Subunit F of the V-type ATP synthase from Chloroflexota poses a problem of mixed chemistry. At the site considered here, acidic side chains lie among nonpolar ones on short stretches of helix and loop, so a binder must cover the nonpolar surface without stranding charges. The binder was a nanobody, numbered here sequentially along its chain, as is the target. All structures and effects on binding are computed estimates, not measurements.

Target sequence: MARITVITTSDLAPGFRLTGARVLVADDAARAERLLRQELEEGRPGIIALLEPFYHALPEDLLHRIQTEYEPLVMPLPDGLPGRGQIARRQRLAEMMRRVIGYSLTFRGEEA

Starting nanobody: EVQLVESGGGLVQAGGSLRLSCVASGIIPPNNPMAWYRQPPGNERDWVATIRGSSTYYADSVKGRFTVSRDNAKNTLYLQMNSLEPEDTATYYCWDASRNIWGQGTLVTVSS

Computed backbone of the complex, before any changes:
């Protein structure tokens, strides 16, 4: 029911697409902000996962809005991996997906 | 190819201060967000501070102790770290929103 949308970079996008998530591609913070604003304007219920650097680069007014309005829920998607190499990339994708899926299950459980 | 190079890390006693620098090899627009992140040994990378134009934002753990600033003429981002504590020990990374690129990191070690 709740739509999961991931705003991520081109190098990570194929991994998220394989999970069936709706993926919007942004390779810089300005595009990520524009895509986020467009998604918020549509107002669909669900979750928008946004890479953490892009999340913290948002203007203050937008950050305040998404942190106080929970429909859709906007969450930062942590990426703790500069310097971990290519094996860690697969682990990074798996962890990112577990967090998005885990939050979605928690959100759905609370609604039940 | 644009690169970010951090410097200024080192060993410092608790209560001490350090100033980190991040020099960009290309011009970065003044309103483009730049940020500092840190990765403690064996842990995920954590957001520290962001500067966007004249606005600055900080993680709660560093508010009042750290100050982010930039010198556009020198194409340089700074992090002034005061009242350092052992938990501030980490590799500190510079991030540029316009190109979504990271520096190589500079190690800060705070001894008790």
């Amino acid at each position: 029911m709740a739509r999961i949308t991931v705003i991520t970079t081109s190098d990570l996008a194929p991994g998220f697409r394989l999970t069936g998530a709706r993926v919007l591609v942004a390779d810089d913070a300005a595009r990520a902000e524009r895509l986020l604003r467009q998604e918020l304007e549509e107002g669909r219920p669900g979750i928008i996962a946004l890479l953490e650097p892009f999340y913290h680069a948002l203007p203050e007014d937008l950050l305040h809005r998404i942190q106080t309005e929970y429909e859709p829920l906007v969450m930062p998607l942590p990426d703790g991996l500069p310097g971990r190499g290519q094996i860690a990339r697969r682990q990074r994708l798996a962890e990112m997906m577990r967090r998005v899926i885990g939050y979605s299950l928690t959100f759905r459980g609370e609604e039940a | 190819e644009v690169q970010l190079v951090e410097s200024g890390g080192g060993l410092v006693q608790a209560g001490g201060s350090l100033r980190l620098s991040c020099v960009a090899s290309g011009i970065i627009p003044p309103n483009n967000p730049m940020a500092w992140y840190r990765q403690p040994p064996g842990n995920e990378r954590d957001w520290v501070a962001t500067i966007r134009g004249s606005s600055t934002y900080y993680a709660d753990s560093v508010k009042g102790r750290f100050t982010v600033s930039r010198d556009n003429a020198k194409n340089t981002l700074y992090l002034q770290m005061n009242s350092l504590e052992p938990e501030d020990t980490a590799t500190y990374y510079c991030w540029d929103a316009s190109r979504n690129i990271w520096g190589q990191g500079t190690l800060v070690t705070v001894s008790s």

## Round 1: position 98

The first edit was S to R at position 98 in CDR3, where serine grazed target D28. The complex was predicted to be much more loosely bound. No reliable pose emerged, suggesting that arginine was hard to accommodate despite the nearby acid.

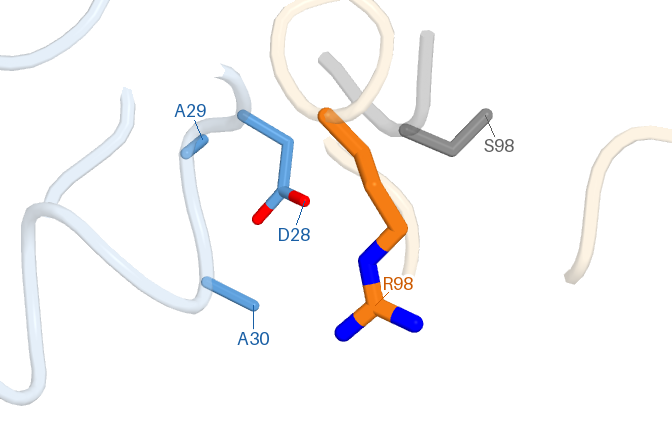
S to R at 98, laid onto the parent pose near target D28, A29 and A30, with the old side chain gray, the new orange and target residues blue. Dashes in these pictures mark polar contacts in a single prediction; some don't hold up in repeat predictions, and the text doesn't count them.

## Round 2: position 33

P to R at position 33 in CDR1 replaced a proline resting against target A57. This was a large predicted loss for binding. The nanobody could not be placed confidently; a compact nonpolar contact probably suited proline better than a long, charged chain.

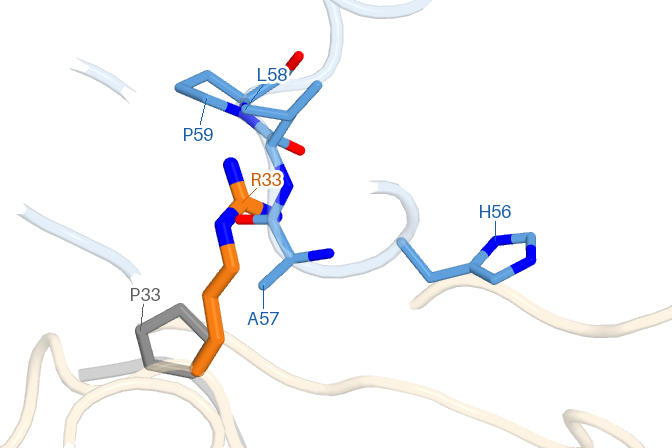
P to R at 33, overlaid on the parent pose beside target H56 to P59.

## Round 3: position 100

N to R at position 100 in CDR3 changed a residue lying against target F54. With arginine present, the nanobody's hold was expected to loosen greatly. Its position became uncertain, perhaps because arginine could not fit against the ring as asparagine had.

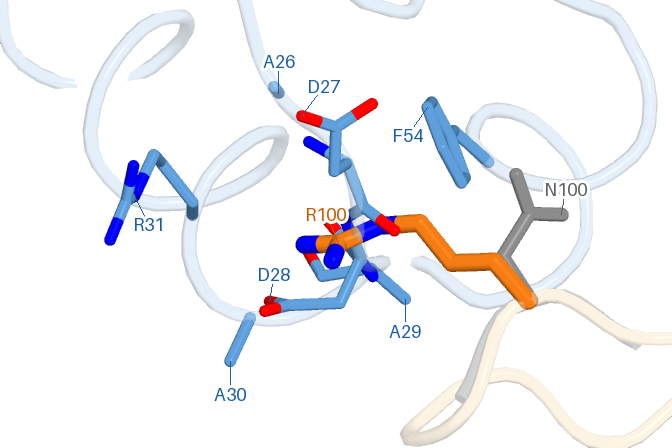
N to R at 100, overlaid on the parent pose near target D27, D28 and F54.

## Round 4: position 97

A to H at position 97 in CDR3 altered a residue whose backbone hydrogen-bonded to that of target A29. The edit seemed to hurt predicted binding badly, leaving no dependable pose. Such a bond requires the two chains to approach closely, which a ring may have prevented.

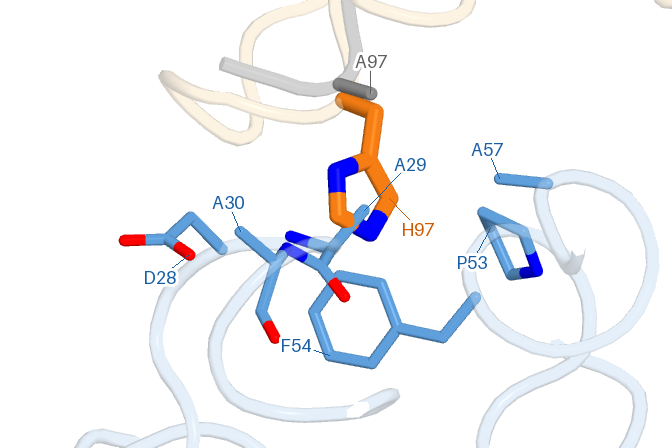
A to H at 97, overlaid on the parent pose near target A29, P53 and F54.

## Round 5: position 97

A to R at position 97 put a longer, more flexible side chain at the same backbone contact. The modelled complex seemed far more loosely bound. No clear arrangement was found, so flexibility apparently did not make up for bulk.

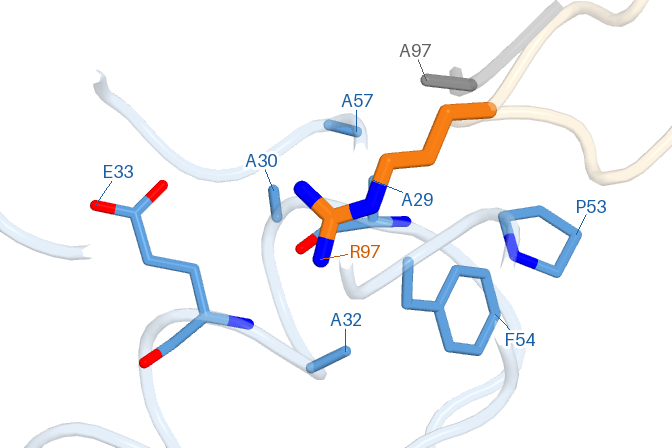
A to R at 97, overlaid on the parent pose near target A29, E33 and F54.

## Round 6: position 52

The edit was R to K at position 52 in CDR2. Arginine formed a salt bridge with target E33, hydrogen-bonded to the backbone of A57 and lay against P59. Lysine was a severe predicted loss, with no trustworthy pose. It kept the charge but lacked the broad guanidinium group that probably let arginine serve several partners at once.

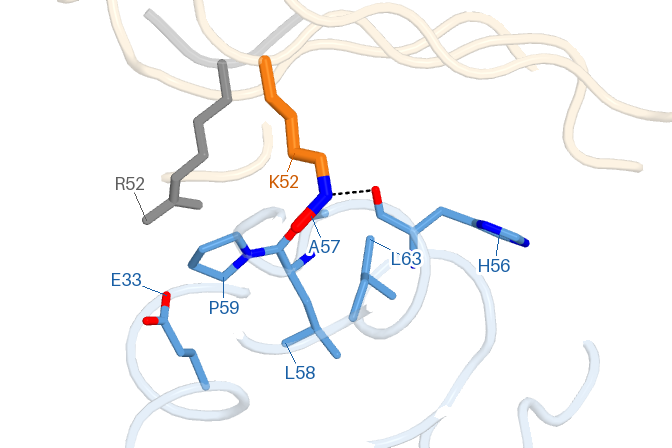
R to K at 52, with target E33, A57 and P59.

## Round 7: position 100

N to S at position 100 shortened the side chain resting on target F54. The hold was predicted to loosen. Serine only brushed target D27 and F54, and was probably too small to preserve the packing.

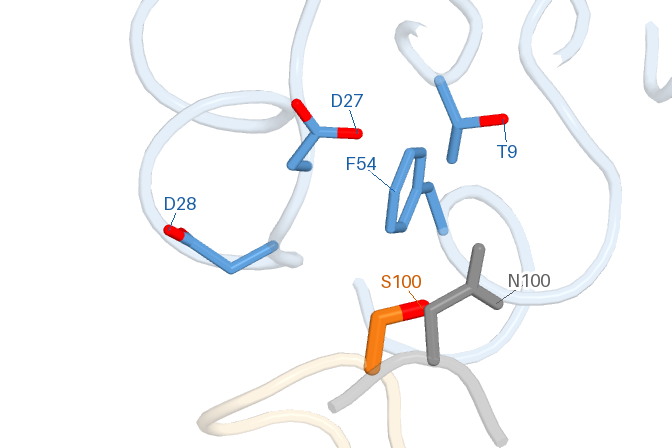
N to S at 100, with target T9, D27, D28 and F54.

## Round 8: positions 98 and 99

S to V at position 98 came with R to Y at position 99, replacing CDR3 residues that lightly touched target D28 and D27, respectively. The pair seemed very harmful to computed binding. No convincing pose remained, and this round alone could not assign the blame.

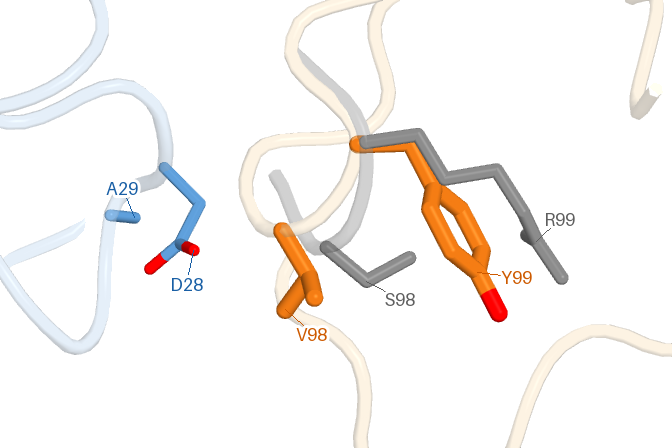
S to V at 98 and R to Y at 99, overlaid on the parent pose near target D28 and A29.

## Round 9: position 97

A to N at position 97 placed a modest polar group at the backbone bond to target A29. The complex was modelled as much more loosely bound, and its geometry was unsettled. All three replacements were larger than alanine, pointing to a shortage of room.

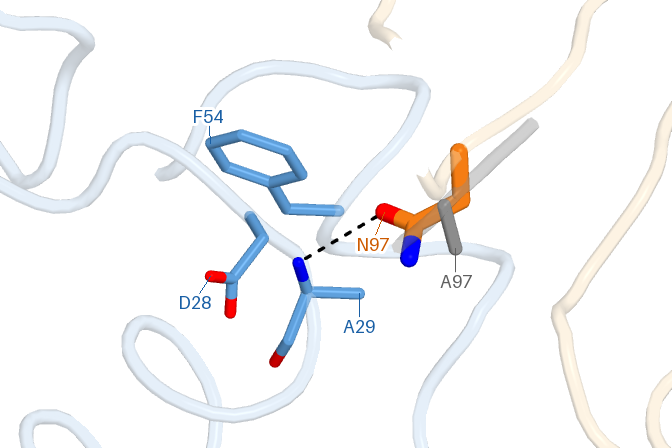
A to N at 97, with target D28, A29 and F54.

## Round 10: position 52

R to I at position 52 substituted a branched hydrocarbon for the partner of target E33, A57 and P59. It was a heavy predicted loss, without a credible pose. Isoleucine could supply neither the salt bridge nor the side-chain hydrogen bond, a likely explanation.

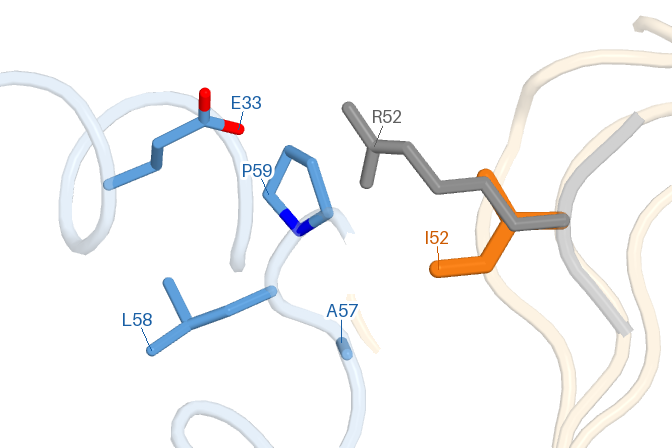
R to I at 52, overlaid on the parent pose near target E33, A57 and P59.

## Round 11: position 52

R to M at position 52 offered those same target residues an unbranched, neutral chain. The hold was expected to weaken sharply. Placement was again unreliable, suggesting that reach and flexibility could not replace arginine's polar end.

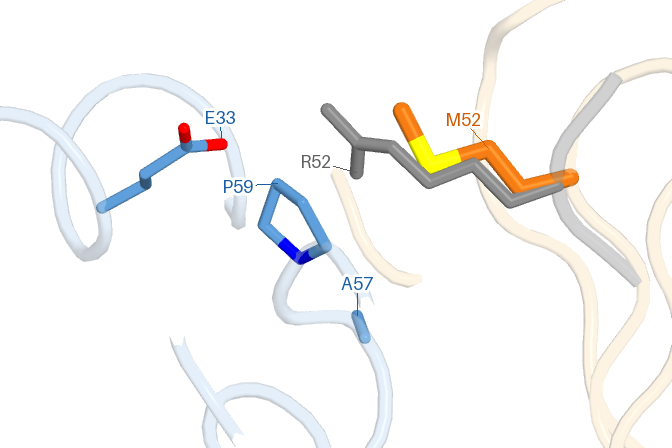
R to M at 52, overlaid on the parent pose near target E33, A57 and P59.

## Round 12: position 99

R to Y at position 99, made alone, replaced the arginine that skimmed target D27. It seemed to matter little for predicted binding, and the parent sequence was retained. Tyrosine made no lasting target contact. The loss in round 8 therefore probably arose from valine at 98, alone or in combination.

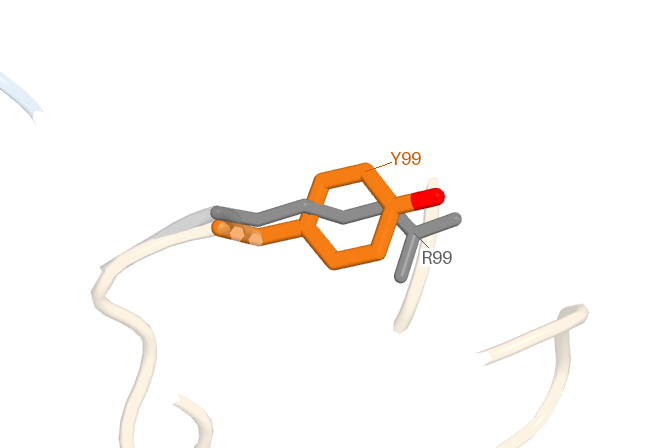
R to Y at 99, with no target residue near enough to draw.

## Round 13: position 95

W to F at position 95 in CDR3 shrank an aromatic side chain that lay against target P53, F54 and A57. The modelled complex seemed more tightly bound, and this became the parent sequence. Phenylalanine kept only the P53 contact, but binder T50 gained a hydrogen bond to the backbone of target H56, and binder Y57 reached target L63. The smaller ring may have let CDR2 settle closer.

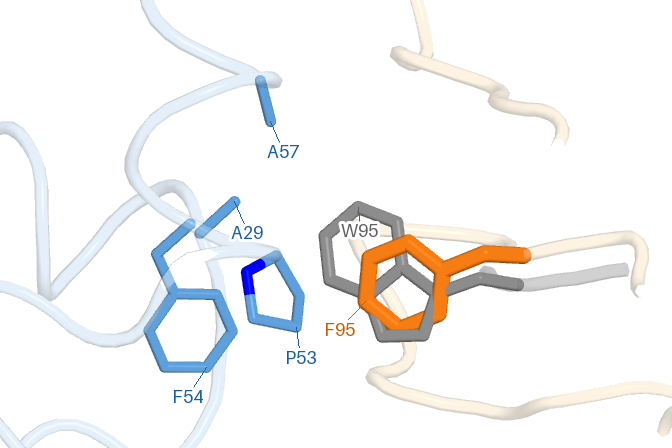
W to F at 95, with target A29, P53, F54 and A57.

## Round 14: position 29

P to S at position 29 in CDR1 changed a residue with no persistent target contact. It was a predicted gain and was carried forward. Serine also stayed clear of the target, so contacts did not explain the result; a change in loop flexibility was one possibility.

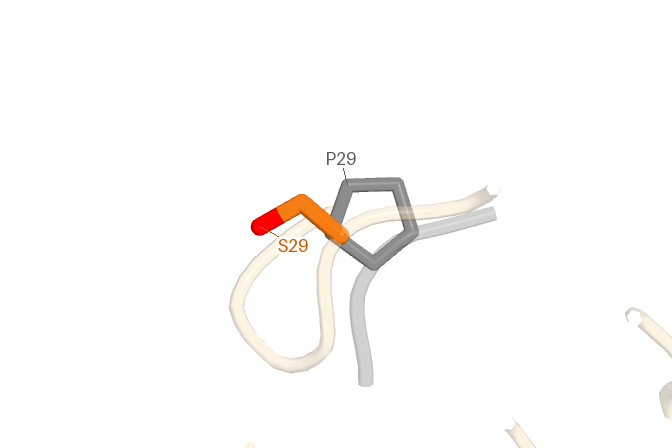
P to S at 29, with no target residue near enough to draw.

## Round 15: positions 52 and 57

R to L at position 52 accompanied Y to N at position 57, both in CDR2. Arginine still engaged target E33, A57 and P59, while tyrosine hydrogen-bonded to the backbone of target L58 and packed against E60 and L63. With both edits, the predicted hold loosened drastically, and no pose could be trusted. Earlier rounds suggested that losing arginine was enough, leaving asparagine's effect unknown.

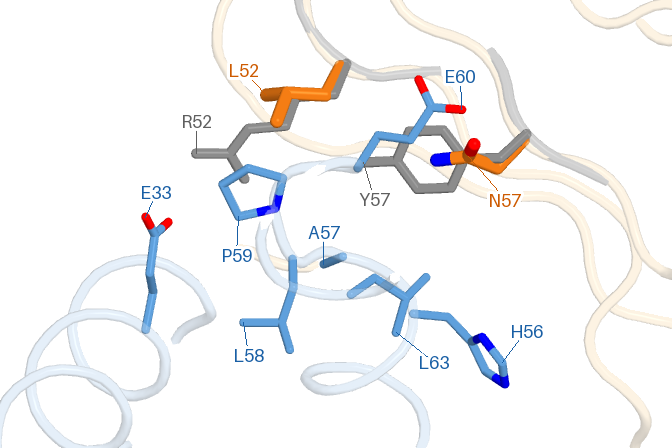
R to L at 52 and Y to N at 57, overlaid on the parent pose near target E33, P59, E60 and L63.

## Round 16: position 52

R to K at position 52 was repeated in the updated parent sequence, where arginine retained its contacts with target E33, A57 and P59. It again seemed to hurt computed binding greatly, giving no definite pose. The intervening edits had apparently not relaxed the need for arginine.

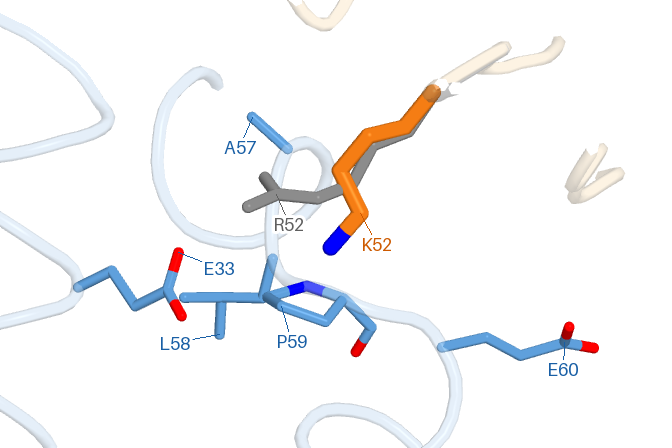
R to K at 52, overlaid on the parent pose near target E33, A57 and P59.

## Round 17: positions 31 and 57

N to D at position 31 in CDR1 came with Y to R at position 57. Asparagine had no stable target contact; tyrosine met target L58, E60 and L63. The complex was predicted to be more tightly bound, and both edits were kept.

Binder D31 remained out of contact. Binder R57 preserved the packing against target E60 and L63 but hydrogen-bonded to the backbone of H56 instead of L58, while binder S55 gained a hydrogen bond to target E60. Arginine plausibly suited this acidic and nonpolar patch, although neither edit was tested alone.

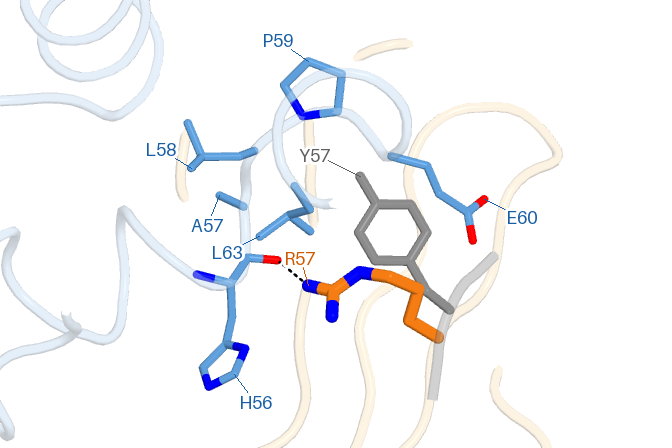
Y to R at 57, with target H56, E60 and L63.

## The resulting design

The best design carried P to S at 29, N to D at 31, Y to R at 57 and W to F at 95. Its predicted binding was far better than that of the start, with moderate confidence in the interface.

Final nanobody: EVQLVESGGGLVQAGGSLRLSCVASGIISPDNPMAWYRQPPGNERDWVATIRGSSTRYADSVKGRFTVSRDNAKNTLYLQMNSLEPEDTATYYCFDASRNIWGQGTLVTVSS

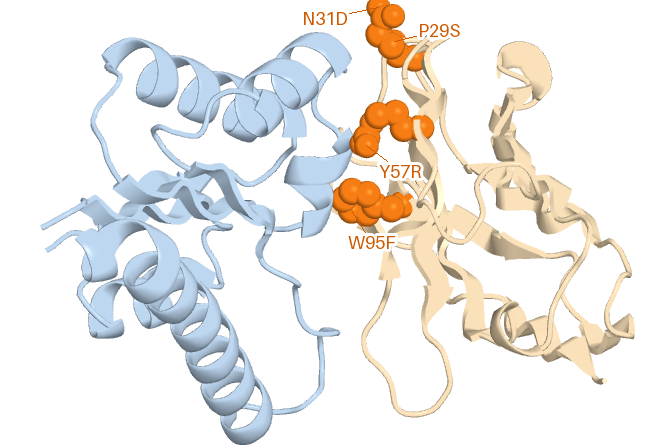
The final complex, with the target pale blue, the binder pale orange and the altered side chains as orange spheres.

The predictions favored a binder built around target P53 to E60, with further anchors at A29 and E33. In CDR2, they favored arginine at 52 to join target E33, A57 and P59, and accommodated arginine at 57 across E60 and L63. Binder T50 and S55 added hydrogen bonds. In CDR3, they favored alanine at 97 for close backbone approach to target A29, phenylalanine over tryptophan at 95 against P53, and asparagine at 100 against F54. In CDR1, they favored proline over arginine at 33, and serine over proline at 29.

Framework contacts completed the modelled interface but were never varied. Binder W47, W102 and Q39 rested on target H56, P53 and L81, respectively. Binder R45 paired with target D79, and binder E44 with target R92 and R99, despite the like charge of nearby target E95.

The predictions argued against replacing arginine at 52, even with lysine, enlarging residues 97 or 98, or putting serine or arginine at 100. Although the site is acidic, added positive charge appeared useful only where the side chain also fitted.